User: The target is the bacterial 5-oxoprolinase subunit PxpB.

Target sequence: MTSPALPARFSRAGDSAIVVEFEERIDLAINARCIAFANAVLSCGLPGIRDVVPAYCTVTVYFDPLRTEQERLLACLKQAASETRRTVDAPGRTHRVPVCYGGELGPDLADVARFARLSEEETIERHVVRRYRVFMLGFIPGFAYLGTVDEQIAAPRRAAPRTRVPAGSVGIAAGQTGVYPIETPGGWQLIGRTPLRVFDPSRPRPSLFQPGDAVHFVPISRQQWDRFTL

Starting minibinder: DERRELLRLFLIIQQLMDRLYNNPGSPDRKEILEELERVARRFKRLARNDRSRRFARAFFGDPGLLDLMIDQIDDFIDKYR

Predicted starting complex, target first:
């Protein structure tokens, strides 16, 4: 199923940015290509690049026009786009995500267990045994929709969302599970919390998860949680 | 077509939310939020369409994914409004 990749489109955004567009569809391979392209541009060493901002199927390259000529930048971008065509065939990374389930860290675990007609322990087992895939990144920076949750524990979101969901909260909403990357309002059923920082703007790639990646949740004790969060 | 427009709006929303989150003290914050609200309304109108829901079901395997996306937009806008 290797349709030839369409050529990237390049357009200027004023005199200090170039927008690079790949195919406009929600596709893990296209997003993987965008991410690989952004990394290639960051690695090229061209002076004057201020920022490289990937979106789902576009990348915006900001540069200082006094330090970088557009023709040289465009040539670099075209070469990077050509070189990253093959990354659409590469498998994604596998992430082991530690989670402390239940208690104040997973306040909805009992409700999900009731929905499932399972014990809390059995509910956790159903969540843990699945290997999830990152279907796509959501609107919230670093949020990834992970599918697919076992039907039995696939509780619907809460009718009334919480005004403050802590960063790292692990949630279920119907067929999806995910990790809240930042403190945000949300209505997903919170079953646990990870000490892992799934979004960190100080990293070269702020979002830990990328489309096509696999996620495996690993239960940890409250003592382990306490040691991680110090 | 409607699918292409849905994807375009998704990407614009994602970029606007990313800008608000990465620089919450931006002098453009109010303008970014107003644009986000406007684009989000267009996205929601398109996302209620039966064809868009069939696209999500066929492509992602979860028939309610668009609803989850809409919920996240609404939750985010309400926080920053």
């Amino acid at each position: 199923m290797t349709s030839p990749a369409l050529p990237a489109r390049f357009s200027r955004a004023g005199d200090s940015a170039i927008v690079v567009e790949f195919e406009e569809r929600i596709d893990l391979a296209i997003n993987a290509r965008c991410i690989a392209f952004a990394n290639a541009v960051l690695s090229c060493g061209l002076p004057g690049i201020r920022d490289v901002v990937p979106a789902y199927c576009t990348v915006t390259v900001y540069f200082d026009p006094l330090r970088t000529e557009q023709e040289r930048l465009l040539a670099c971008l075209k070469q990077a786009a050509s070189e990253t065509r093959r990354t659409v065939d590469a498998p994604g990374r596998t992430h082991r995500v530690p989670v402390c389930y239940g208690g104040e860290l997973g306040p909805d675990l009992a409700d999900v267990a009731r929905f499932a007609r399972l014990s809390e322990e059995e509910t956790i087992e159903r969540h843990v045994v699945r290997r999830y895939r990152v279907f796509m990144l959501g609107f919230i920076p670093g949020f990834a929709y992970l599918g697919t949750v076992d039907e039995q524990i696939a509780a619907p979101r809460r009718a009334a969302p919480r005004t403050r969901v802590p960063a790292g909260s692990v949630g279920i909403a119907a067929g999806q599970t995910g990790v809240y990357p930042i403190e945000t309002p949300g209505g997903w059923q919170l079953i646990g919390r990870t000490p892992l920082r799934v979004f960190d703007p100080s990293r070269p790639r702020p979002s830990l998860f990328q489309p096509g990646d696999a996620v495996h949740f690993v239960p940890i004790s409250r003592q382990q949680w306490d040691r991680f969060t110090l | 077509d409607e699918r292409r427009e849905l994807l375009r709006l998704f990407l614009i929303i994602q970029q606007l939310m990313d800008r608000l989150y990465n620089n919450p003290g931006s002098p453009d914050r109010k303008e970014i939020l107003e644009e986000l609200e406007r684009v989000a309304r267009r996205f929601k109108r398109l996302a209620r369409n039966d064809r868009s829901r069939r696209f999500a079901r066929a492509f992602f395997g979860d028939p309610g994914l668009l609803d989850l996306m809409i919920d996240q937009i609404d939750d985010f806008i309400d926080k920053y409004r």

Advisor: All structures and outcomes here come from a prediction model, so real binding may differ.

User: What does L11N/D18V/Y21Q/D75N do to the binder?

Advisor: It scores below the starting design, and the model cannot place it reliably. Binder L11 and D18 make little contact, but Y21 in helix 1 rests on target P141 and I182, and D75 in helix 4 pairs with target R157. Losing that ring and that charge may matter.

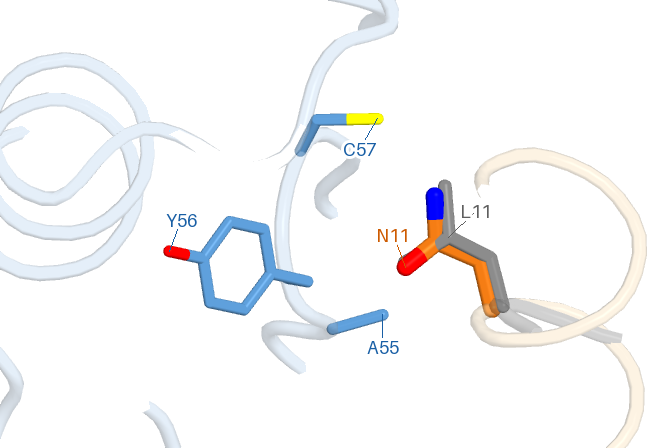
L11N near target A55, Y56 and C57, with old side chains gray, new ones orange and target residues blue. In every panel, a dashed line is a polar contact in that particular model; some don't hold up in repeat predictions, and the text doesn't count them.

User: And R4L/L7Y/I73A/D75N?

Advisor: The calculation disfavors it, again leaving the pose uncertain. Binder R4 and L7 have no steady partners. I73A shortens a helix 4 side chain touching target F139, and D75N again removes the charge facing target R157; either could contribute.

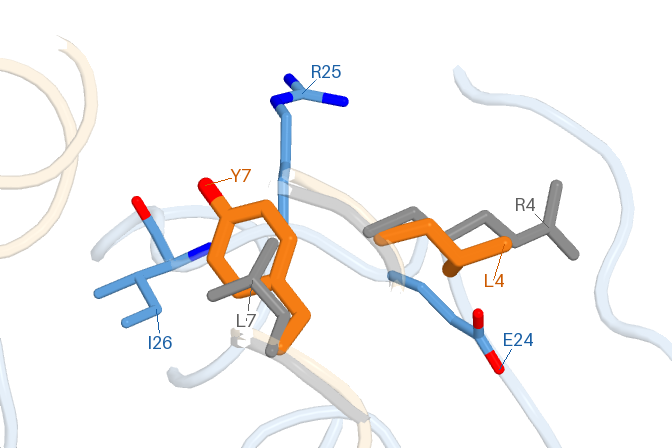
L7Y and R4L beside target E24, R25 and I26.

User: How about L7H/F10W/Q14H/Q72K?

Advisor: This is predicted to be harmful, with no dependable pose. In the starting binder, F10 lies against target M136 and F139, while Q14 and Q72 hydrogen-bond to the target's G138 backbone and Y145. Bulkier rings and a new charge may fit this largely nonpolar patch poorly.

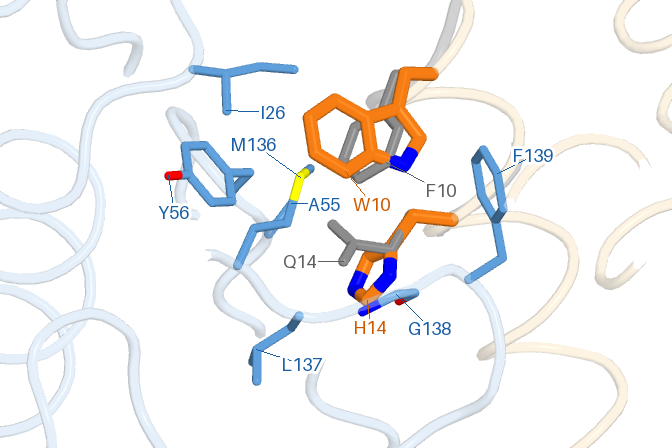
Q14H and F10W with target M136, G138 and F139.

User: What happens with F10M/D71E?

Advisor: It scores level with the starting design, which is kept. Although the pose shifts, binder M10 still covers target M136 and F139, and E71 in helix 4 preserves the salt bridge to target R157. Both substitutions conserve the chemistry, probably explaining the tolerance.

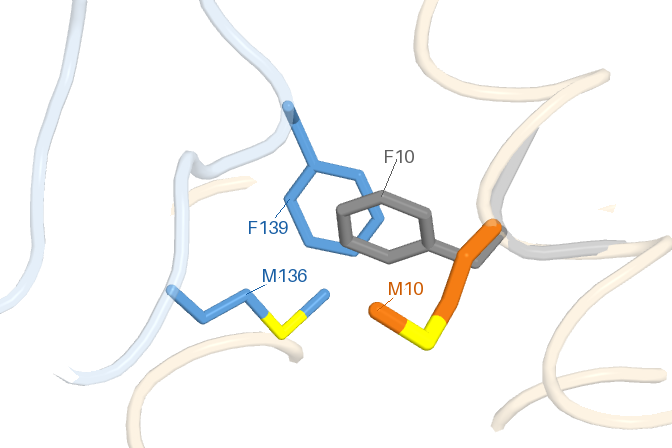
F10M against target M136 and F139.

User: What about I13D/Q72I/I73M?

Advisor: The mutant scores below the start and has no convincing placement. Binder I13 and I73 both touch target F139. Aspartate would bring a charge against that ring, and isoleucine cannot make Q72's hydrogen bond to target Y145.

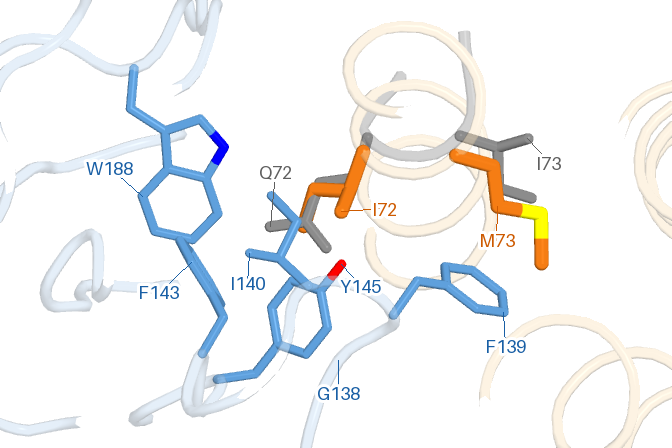
Q72I and I73M near target F139, I140 and Y145.

User: How does L65I/K79V fare?

Advisor: The calculation favors it, making it the best design so far. Both positions lie in helix 4. Binder I65 keeps target Y145 and adds Q176, while V79 keeps target P185 and adds T163. The pose shifts, and binder D75 gains a hydrogen bond to the target's G187 backbone. Compact branched side chains may seat this helix better.

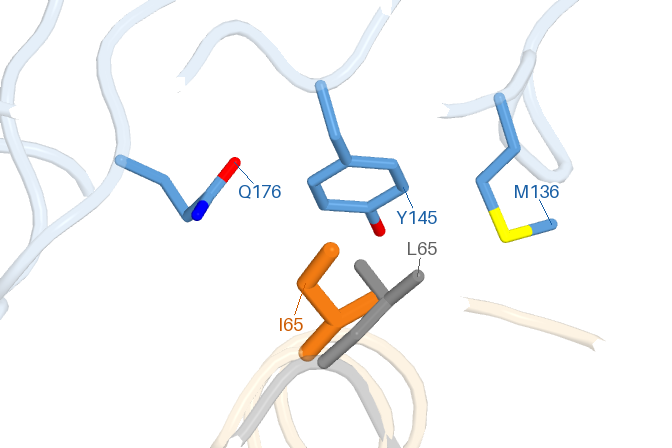
L65I with target M136, Y145 and Q176.

User: What if R4A/F10Y/F76N is added?

Advisor: That is predicted to be helpful and becomes the best design so far. Binder A4 settles against target A13, whereas R4 only grazed target Y62. Binder Y10 retains target M136 and F139, and N76 retains target P185. Binder Y21 gains a hydrogen bond to target T184, though D75 loses its bond to G187. Helix 1 may fit more closely, but no single substitution can be credited.

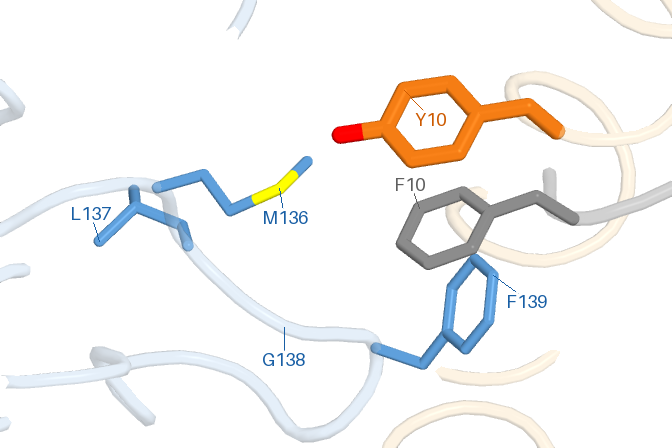
F10Y beside target M136 through F139.

User: What is the effect of L11G/A58L/M69Q?

Advisor: It is predicted to be harmless but no improvement, so it is not kept. Binder G11 loses target Y62. In helix 4, Q69 gives up target M136 and G138 but holds F139 and Y145. In helix 3, L58 keeps a backbone hydrogen bond with target C57 and adds contact with E21 and E24, perhaps offsetting those losses.

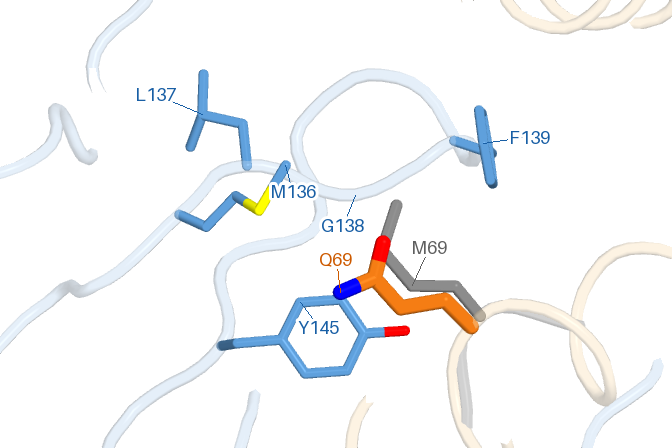
M69Q near target M136, F139 and Y145.

User: And Q14S/F60D/I65N/I73A?

Advisor: It scores far below the best design so far. Binder S14 hardly reaches target F139, though A73 still does. Binder D60 leaves target M136 for F135, and N65 loses target Y145 while hydrogen-bonding to Q176. Small or polar side chains probably cover this hydrophobic surface poorly.

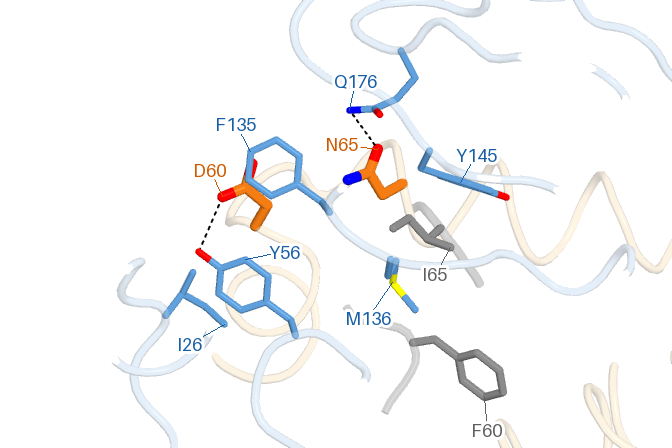
I65N and F60D with target F135, M136, Y145 and Q176.

User: What does L7M/F55T/D62Q/V79N do?

Advisor: The calculation strongly disfavors it. Binder M7 exchanges target T60 and Y62 for V53, T55 in helix 3 loses target V19, and N79 loses target T163. Q62, in a binder loop, only brushes the target. Reduced nonpolar packing is a plausible cause.

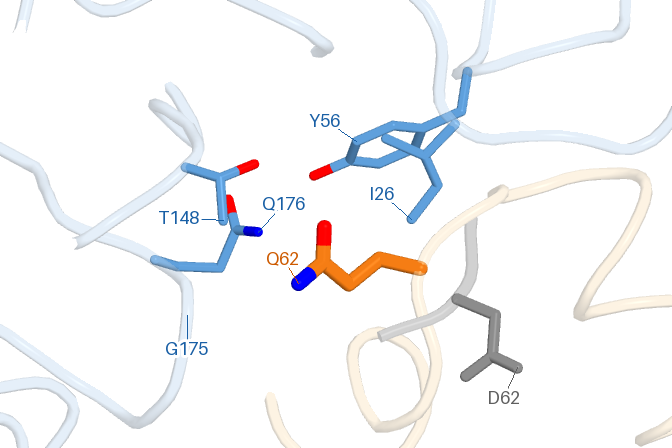
D62Q near target I26, T148 and Q176.

User: How about D62S/V79Y?

Advisor: This mutant scores below the best design so far. Binder S62 gives up only a faint contact with target I26. Binder Y79 keeps target P185 but loses T163, suggesting that the ring fits less well than valine. Binder R3 also loses its salt bridge to target E21, though N76 gains a hydrogen bond to target T184.

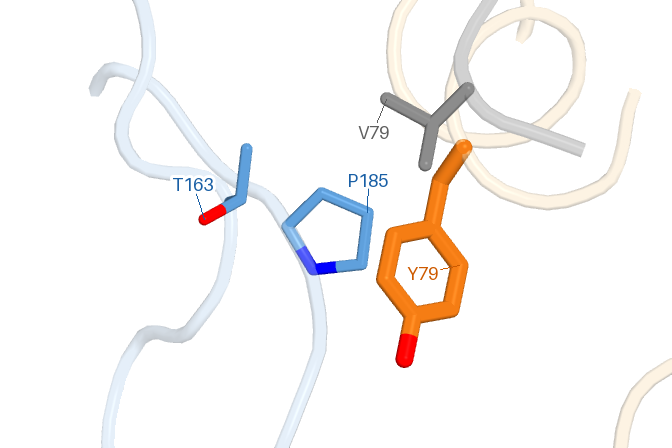
V79Y beside target T163 and P185.

User: What comes of Y10Q/G61F/V79I?

Advisor: It is predicted to be harmful. Binder Q10 keeps target F139 but loses M136, while I79 retains valine's partners. Binder F61 packs against target I26, Y56 and F135, where glycine made little contact. The lost ring at 10 or lost loop flexibility at 61 might outweigh that gain.

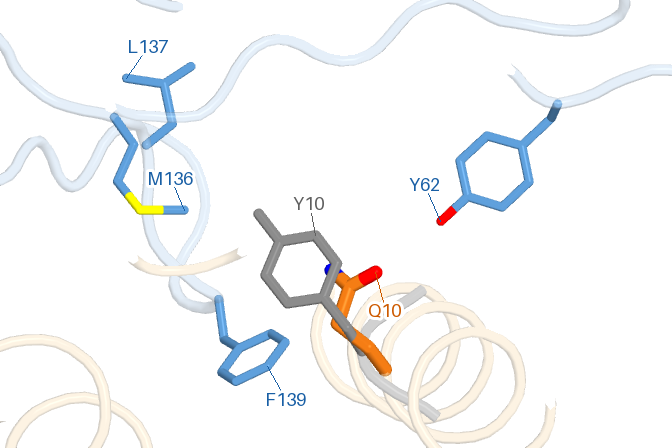
Y10Q with target Y62, M136, L137 and F139.

User: And Q14L/D62I/L68K?

Advisor: It scores far below the best design so far, without a reliable pose. Binder Q14 touches target F139, and D62 is peripheral. Binder L68 in helix 4 nestles among target Y145, A173, Q176 and W188, where burying lysine's charge would probably be costly.

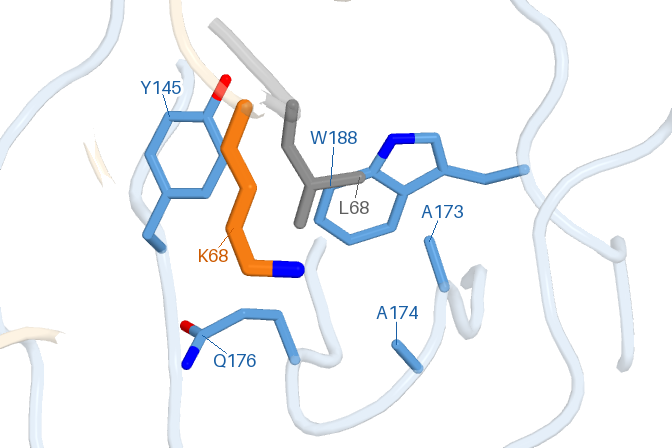
L68K among target Y145, A173, Q176 and W188.

User: What about Q14R/F59D/Q72F?

Advisor: The calculation disfavors it. Binder R14 adds a hydrogen bond to the target's G138 backbone, and D59 in helix 3 adds one to target T58. However, binder F72 cannot make glutamine's bonds to the backbone of target F139 and I140. That loss, or the new charge at 59, may be responsible.

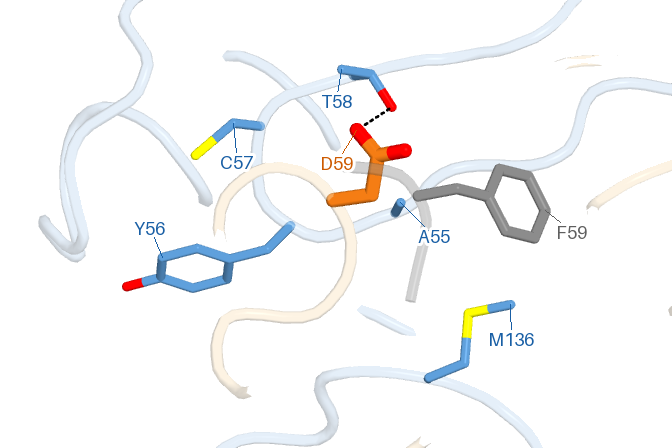
F59D near target A55, Y56 and T58.

User: How does Q14K/F59H/M69Q/I73V compare?

Advisor: It scores above the best design so far and replaces it. Binder K14 keeps target F139 and hydrogen-bonds to the G138 backbone. Binder H59 still touches target A55 and adds a bond to T58. Binder Q69 loses target M136 and G138, while V73 stays on F139. The previous mutant also makes both new bonds, so they alone do not explain the gain; keeping a ring at 59 and glutamine at 72 may matter.

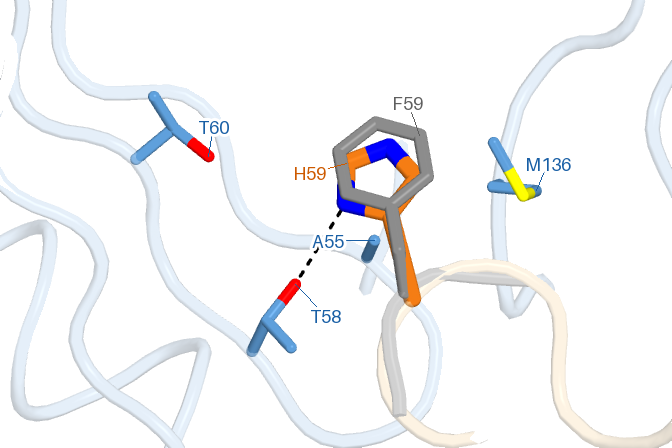
F59H with target A55, T58, T60 and M136.

User: What does L11G/A58L/D78L do?

Advisor: It is predicted to be very harmful. Binder G11 still only skims target Y62, and L78 grazes target P185. Binder L58 touches target E24 and I26 but loses the backbone bond with C57. The pose shifts, and binder D1 and R3 lose hydrogen bonds to target G14, S11 and R12. L11G/A58L was tolerated in an earlier mutant, so D78L or the changed background may be involved.

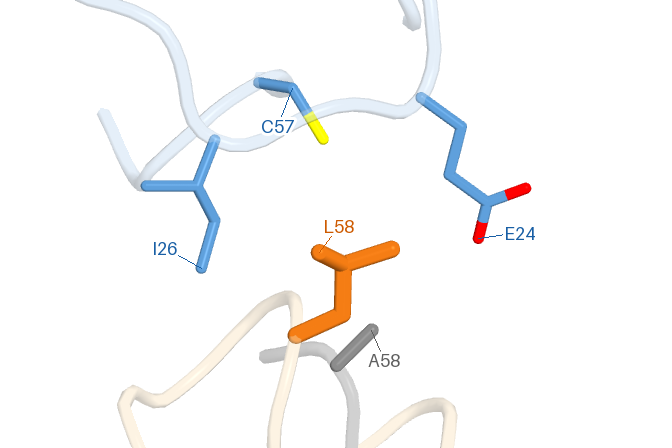
A58L beside target E24, I26 and C57.

User: Which design is best overall, and what does this target want?

Advisor: The best carries R4A/F10Y/Q14K/F59H/L65I/M69Q/I73V/F76N/K79V. It scores far above the start, with a confidently modelled interface.

Final sequence: DERAELLRLYLIIKQLMDRLYNNPGSPDRKEILEELERVARRFKRLARNDRSRRFARAHFGDPGILDLQIDQVDDNIDVYR

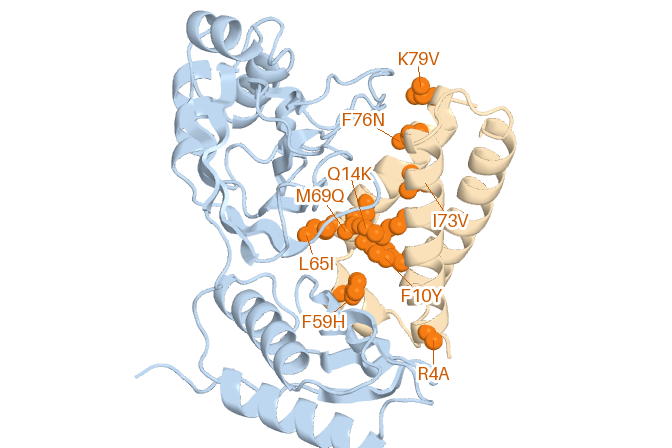
The final complex, with the target pale blue, the binder pale orange and substituted side chains as orange spheres.

The predictions favor surrounding target F139 with binder Y10, I13, M17, F43 and V73, with K14 reaching the neighboring backbone. Position 10 suits tyrosine, phenylalanine or methionine, and binder F55 and F60 cover target V19 and M136. Helix 3 also bonds to the backbone of target Y56 and C57, with binder H59 reaching T58.

In helix 4, the calculation prefers nonpolar I65 and L68, glutamine at 72 for hydrogen bonding, acidic residues at 71 and 75 facing target R157, and valine at 79 against target T163 and P185. In helix 1, binder R3 pairs with target E21, and Y21 bonds to target T184.

The predictions argue against charges at binder 13, 60 or 68, polar replacements at 55 or 65, neutralizing D75, and bulkier residues at 79. Since the substitutions come in groups, each preference remains an inference.